Designing a nanobody against a DUF1870 family protein

A glutamate projects from a helix of our target, a DUF1870 family protein, placing a negative charge right beside a nonpolar stretch of alanine and leucine. The starting nanobody meets this helix with its CDR1 and CDR3 loops, while CDR2 lies against a nearby acidic loop.

Target sequence: MTNLELQAYRRFLMLKVSEASEYIGKTDASTWHNWEKGTVPVPQYVVTAMQELKKLRTDKVNIIINSINDRVGSSTIRYFLTYEEFKKVNPELDIIQWRLHQSIATELYFRGLEKLC

Starting binder: QVQLQESGGGLVQAGGSLRLSCTTSGFVFSLYNMSWFRQAPGEEREFVGAIGWSGRSTYYADSVKGRFTISRDNAKNTFYLQMNSLKTEDTAVYYCAAGNPLFRRYYNEENYSYWGQGTQVTVSS

In silico complex, binder last:
Amino acid sequence: MTNLELQAYRRFLMLKVSEASEYIGKTDASTWHNWEKGTVPVPQYVVTAMQELKKLRTDKVNIIINSINDRVGSSTIRYFLTYEEFKKVNPELDIIQWRLHQSIATELYFRGLEKLC
Amino acid sequence: QVQLQESGGGLVQAGGSLRLSCTTSGFVFSLYNMSWFRQAPGEEREFVGAIGWSGRSTYYADSVKGRFTISRDNAKNTFYLQMNSLKTEDTAVYYCAAGNPLFRRYYNEENYSYWGQGTQVTVSS
């Protein structure tokens, strides 16, 4: 995984550098910035974790799409503007799950499969 | 290659305790919800309890609440079930499962992608 691909993965998952560095990199934001700048190679444990998060996101998108195909009428997905709103509905979930939910909702909306609510 | 390996099953008298372990490899354990399910002979497999990927949230079936405790050690890629005050109705094969953390419904088997082969727990009166 190149430094360019790392940044593309992070942005696709809608993660901030501070969130990715804390939850995935287990490091500070400056170290993560160096990986994305290409001044330090991306560690393999980061590569593996980012690839796994993309897989988990893809799997959920596919399940949602299959659920939509079984319904009659319009379909909506809630888009949470803030983590606080997300946490009220999902008290067991954290920031990474909120960000991946935003990423999923955005994809489904752009594909014309879901309306945002 | 994904592997989930249960251990710690066996024969125990009613009122006794057992500790099950689930050791894992081949996936990023810290990114998965973990759950225990069990199946008695001739019965449907049933949810026992789950722990979220961060370790902050735990859920238990009503039949085991207060007697069973689940925990995880992300550094060791290991998931645990402490079973206390065991009853004969706890006799079953216990399965460890790993599920996508983006789903809330911990009790739904379809939310779990990887399954262990199970370990037998037998509680004698």

Residues are numbered sequentially along each chain, without an antibody numbering scheme, which makes that glutamate target Glu52. All structures and outcomes here come from computation, and none from experiment. Each round alters the template, meaning the best design so far, and is judged against it.

Round 1. I'm tempted to drop the variant with alanine in place of Pro101 and phenylalanine in place of Leu102. Would we miss a better binder? Prediction: no, binding declines sharply. In the template, these CDR3 residues rest against target Leu56, Lys60, Gln97 and Leu100, and their backbone hydrogen-bonds to Gln97 and Lys60. The variant cannot be placed reliably on the target. A looser loop or an oversized ring could be responsible.

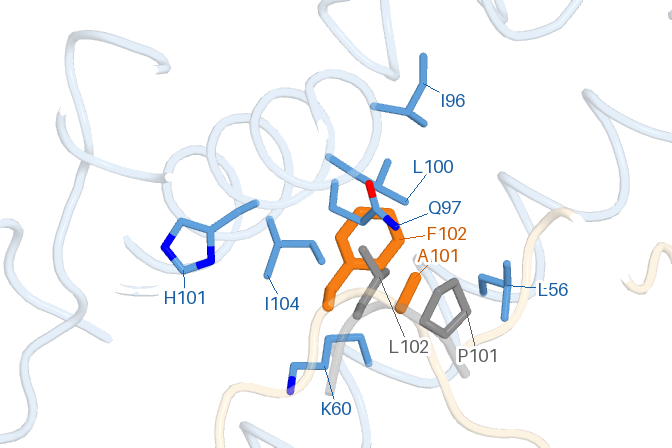
Alanine in place of Pro101 and phenylalanine in place of Leu102, with old side chains gray, new ones orange, and target residues, including Leu56, Lys60, Gln97 and Leu100, blue. Only one of the repeated predictions is pictured each time, with dashes for its possible hydrogen bonds; a bond that most other predictions lack is treated as absent in the text.

Round 2. What happens if we go with serine in place of Trp53 and glycine in place of Arg56? Prediction: binding gets much weaker. In CDR2, Trp53 covers target Asp94, Ile96 and Gln97 and hydrogen-bonds to the last, while Arg56 sits near the like charge of target Lys87. Removing that repulsion sounds helpful, yet no convincing complex emerges, and we cannot blame either change separately.

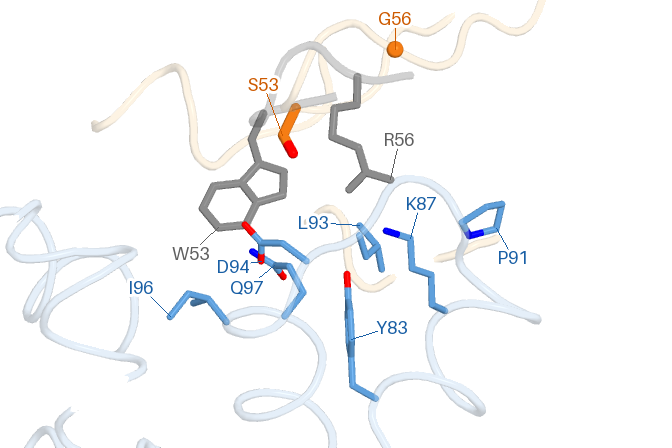
Serine in place of Trp53 and glycine in place of Arg56, with target Lys87, Asp94, Ile96 and Gln97.

Round 3. Would you kindly tell me whether aspartate in place of Asn100 makes binding tighter or looser? Prediction: far looser. This CDR3 asparagine lies against target Leu56 and hydrogen-bonds to its backbone, whereas the variant finds no dependable position. Aspartate has nearly the same shape, so the likely trouble is trading a hydrogen-bond donor for a negative charge.

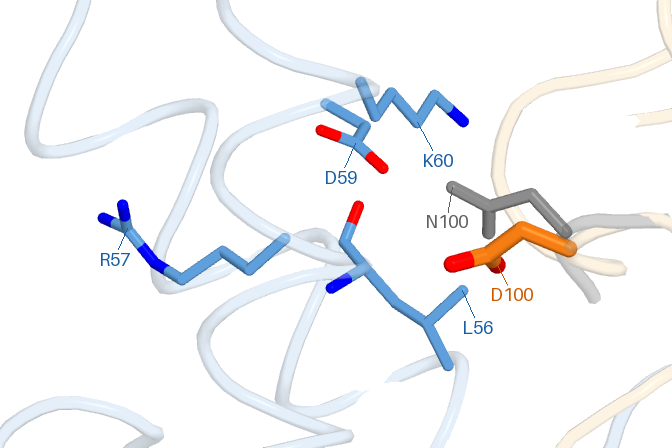
Aspartate in place of Asn100, overlaid on the template's pose, with target Leu56, Asp59 and Lys60.

Round 4. May I ask whether threonine in place of Val28, with phenylalanine in place of Leu31, binds more or less avidly? Prediction: less avidly. Both original CDR1 residues touch target Glu52, and Leu31 also reaches target Ala49 and Leu53. How the variant docks is uncertain. A ring may fit poorly against this helix, though the pairing leaves that unproven.

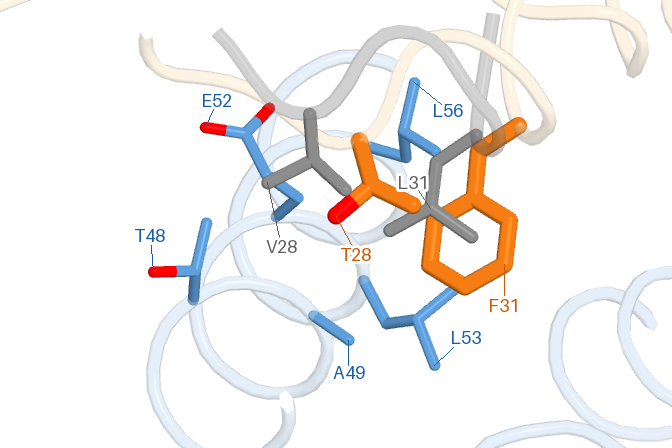
Threonine in place of Val28 and phenylalanine in place of Leu31, with target Ala49, Glu52 and Leu53.

Round 5. Suppose I drop aspartate in place of Arg105 from the panel. Do we miss a better binder? Prediction: yes, it binds better. Neither side chain at this CDR3 position keeps contact with the target. Elsewhere, binder Val28 and Trp53 gain hydrogen bonds to target Glu52 and Glu92 respectively, and binder Tyr114 meets target Lys55, while some nonpolar contacts disappear. The charge reversal presumably acts indirectly, perhaps through loop shape. Asp105 joins the template.

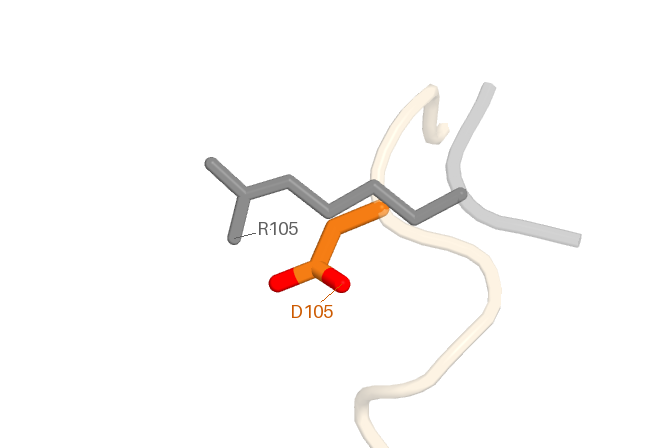
Aspartate in place of Arg105, with no target residue near enough to draw.

Round 6. What becomes of binding with threonine in place of Gly52 and asparagine in place of Ser54? Prediction: it improves. In CDR2, threonine leans on target Glu92, where glycine offers no lasting contact. Serine only grazes Glu92, and asparagine grazes target Asp94 as well. Fuller coverage of this acidic loop by neutral polar groups may explain the gain. Both changes go forward.

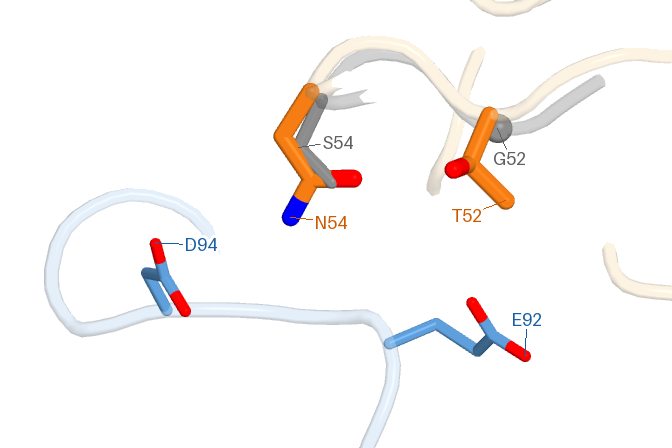
Threonine in place of Gly52 and asparagine in place of Ser54, with target Glu92 and Asp94.

Round 7. On this updated template, does aspartate in place of Asn100 bind more tightly or more loosely? Prediction: far more loosely. The asparagine still hydrogen-bonds to the backbone of target Leu56, and the variant again lacks a credible placement. The gains elsewhere apparently cannot compensate.

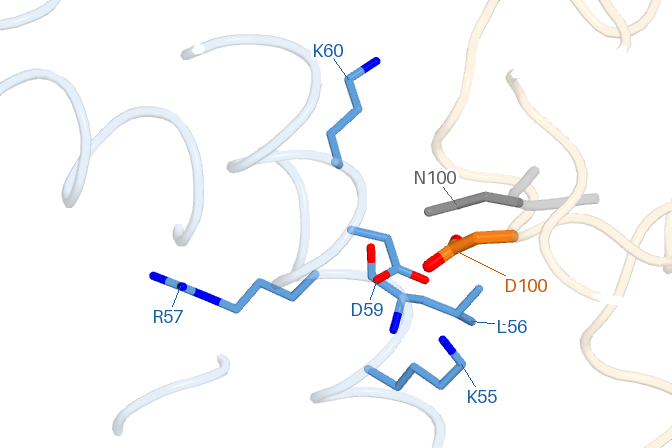
Aspartate in place of Asn100, overlaid on the template's pose, with target Lys55, Leu56 and Asp59.

Round 8. Would you expect proline in place of Trp53 to bind less or more avidly? Prediction: less avidly. Tryptophan now hydrogen-bonds to the backbone of target Glu92 and lies over Asp94 and Gln97, while proline holds no contact. Binder Asn54 gains a hydrogen bond to target Asp94, but binder Tyr114 lets go of target Glu52 and Lys55. Beyond the missing ring, proline's constrained backbone may distort CDR2.

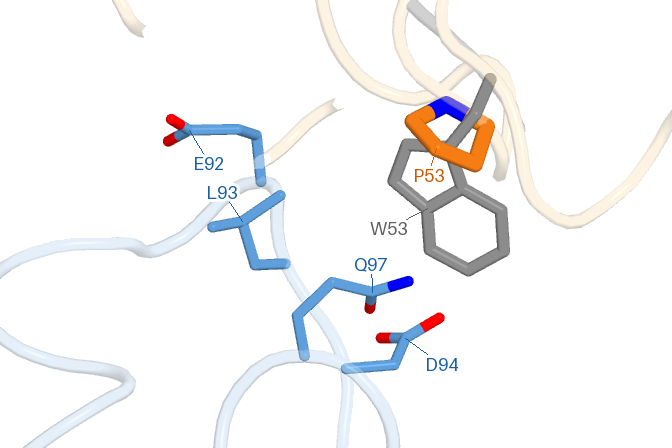
Proline in place of Trp53, with target Glu92, Asp94 and Gln97.

Round 9. If I set aside isoleucine in place of Leu31 with histidine in place of Tyr114, do we lose a better binder? Prediction: no, binding falls steeply. Leu31 touches target Glu52 and Leu53, and Tyr114 in CDR3 hydrogen-bonds to Glu52 and rests on target Lys55. The variant has no trustworthy bound arrangement. Both changes alter how the binder surrounds Glu52, and either could be the cause.

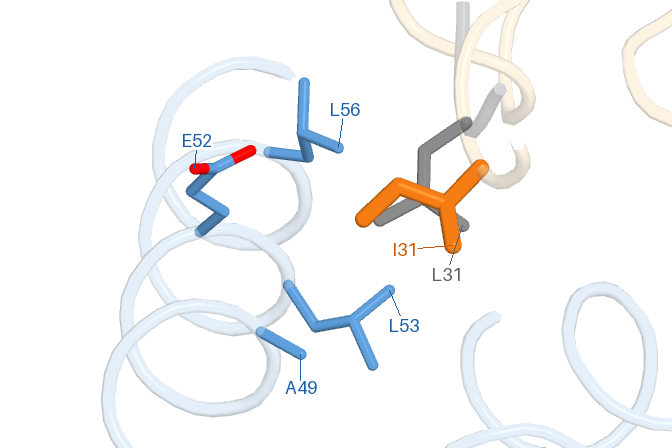
Isoleucine in place of Leu31, with target Ala49, Glu52, Leu53 and Leu56.

Round 10. What happens with serine in place of Trp53 and leucine in place of Phe103? Prediction: binding is roughly unchanged. Serine gives up the tryptophan's contacts and merely brushes target Gln97. In CDR3, leucine covers target Lys60 and Ile63 as phenylalanine does, and binder Pro101 settles onto target Leu56 and Gln97. So the tryptophan seems dispensable here, although leucine could be masking a cost. The template stays as it is.

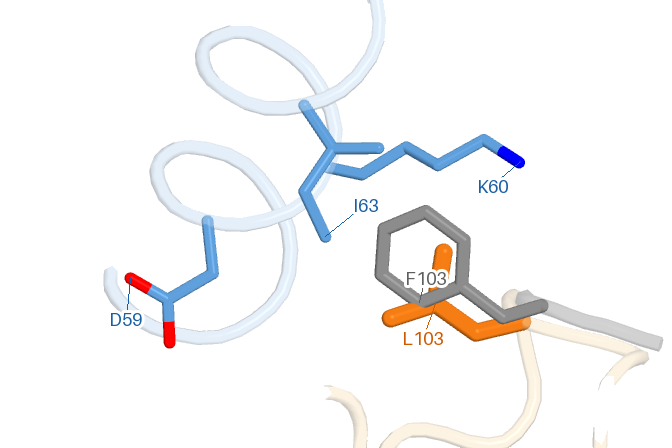
Leucine in place of Phe103, with target Asp59, Lys60 and Ile63.

Round 11. Could you tell me whether leucine in place of Phe27, with tyrosine in place of Trp53, tightens or loosens binding? Prediction: it loosens it. Either residue at CDR1 position 27 only skims target Glu52. Tyrosine contacts target Leu93, Asp94 and Gln97 and hydrogen-bonds to Asp94 instead of Glu92. Meanwhile, binder Tyr114 shifts its hydrogen bond from target Glu52 to Lys55. These respectable contacts do not readily explain the decline.

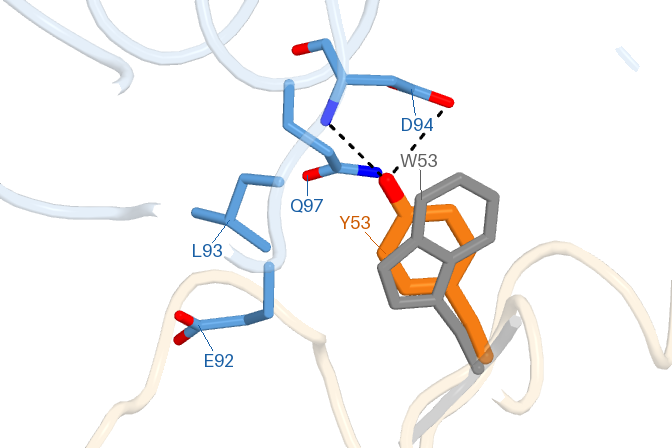
Tyrosine in place of Trp53, with target Glu92, Leu93, Asp94 and Gln97.

Round 12. May I ask whether asparagine in place of Leu31 binds less or more avidly? Prediction: much less avidly. Leucine sits against target Glu52 and Leu53, and with asparagine no reliable complex forms. This lone change keeps a similar size but adds polarity, which suggests that the patch around target Leu53 needs a nonpolar partner.

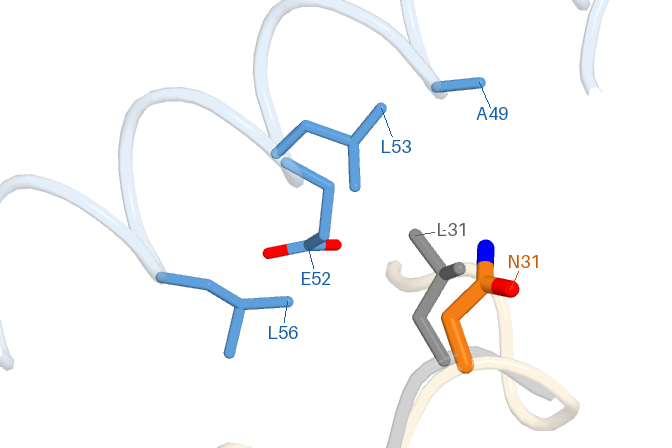
Asparagine in place of Leu31, overlaid on the template's pose, with target Ala49, Glu52 and Leu53.

Round 13. I'm tempted to drop threonine in place of Val28 with glycine in place of Phe103. Would we miss a better binder? Prediction: yes, it binds better. Valine contacts target Thr48 and Glu52, whereas threonine rests on Ala49. Glycine surrenders the ring's contacts with target Lys60 and Ile63, scarcely reaching the lysine, but binder Glu110 meets Ile63 and binder Pro101 regains target Leu56. CDR3 may be resettling, though neither change can claim the credit alone. Both enter the template.

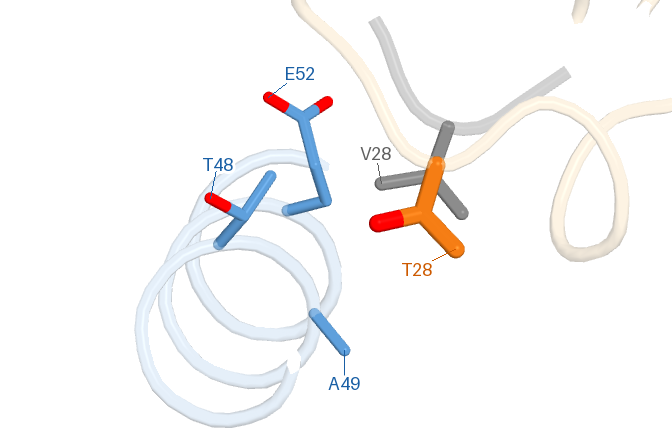
Threonine in place of Val28, with target Thr48, Ala49 and Glu52.

Round 14. What happens if we choose histidine in place of Pro101? Prediction: binding gets far weaker. Proline nestles against target Leu56 and Gln97, and the histidine variant cannot be positioned with confidence. Together with round 1, this suggests that proline's compact ring both fits the surface and shapes CDR3.

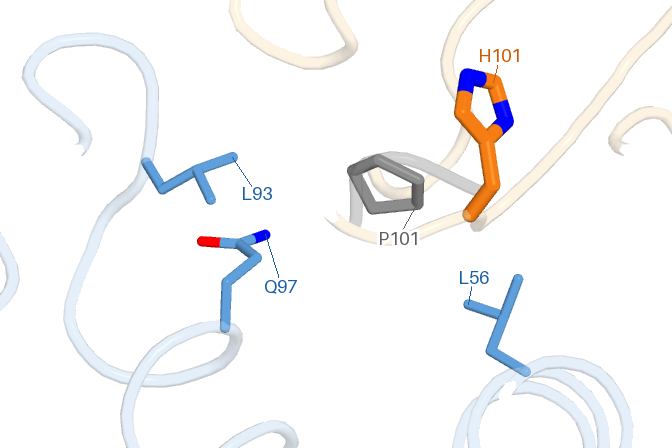
Histidine in place of Pro101, overlaid on the template's pose, with target Leu56, Leu93 and Gln97.

Round 15. Would you say that arginine in place of Tyr32, with leucine in place of Gly103, binds more tightly or more loosely? Prediction: more tightly. In CDR1, arginine replaces tyrosine's hydrogen bond to target Glu52 with a salt bridge and keeps the contact with target Leu56. Leucine restores the cover over target Lys60 and Ile63 that glycine lacks. Charge pairing and nonpolar contact may each contribute, and both changes are kept.

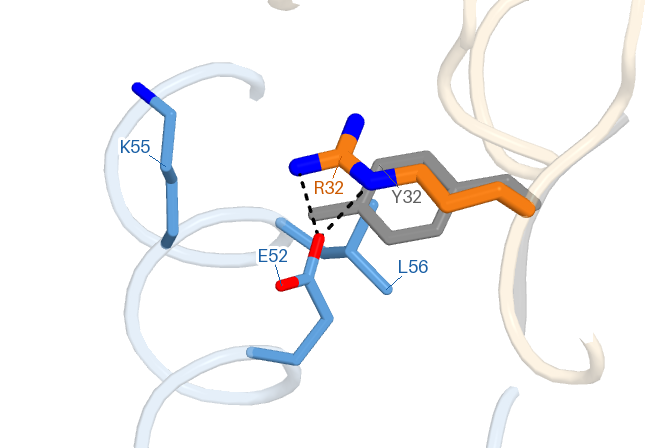
Arginine in place of Tyr32, with target Glu52, Lys55 and Leu56.

The best design overall comes from round 15: QVQLQESGGGLVQAGGSLRLSCTTSGFTFSLRNMSWFRQAPGEEREFVGAITWNGRSTYYADSVKGRFTISRDNAKNTFYLQMNSLKTEDTAVYYCAAGNPLLRDYYNEENYSYWGQGTQVTVSS

It differs from the start by Thr28, Arg32, Thr52, Asn54, Leu103 and Asp105. It is predicted to bind far better, and its interface is modelled with confidence.

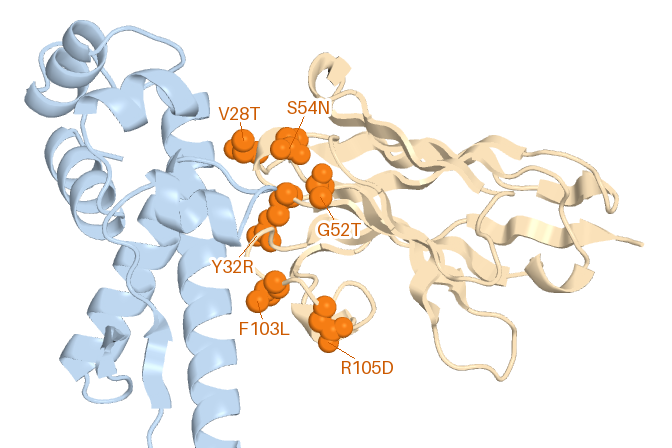
The whole final complex, with the target pale blue, the binder pale orange, and side chains that differ from the start as orange spheres.

So what does this target want? Around target Glu52, the predictions favor polar partners beside a nonpolar anchor: binder Arg32 for a salt bridge, Tyr114 for a hydrogen bond, and Leu31 against target Ala49 and Leu53. Binder Thr28 adds a hydrogen bond to the backbone of Ala49, though neither it nor Arg32 is tested alone.

Along target Leu56, Lys60 and Ile63, they favor a CDR3 with a neutral amide at 100, proline at 101 and leucine at 102. Position 103 is more forgiving, with leucine in the best design. At the target's acidic loop, they favor binder Thr52 and Asn54 as a pair beside Trp53, while binder Arg104 forms a salt bridge with target Glu92. Aspartate is preferred to arginine at binder position 105, despite making no lasting contact.

The predictions argue against aspartate at binder position 100, histidine at 101, asparagine at 31 and proline at 53. They also counsel caution in replacing Leu31, Leu102 or Tyr114 even with related side chains, although that evidence comes from paired changes.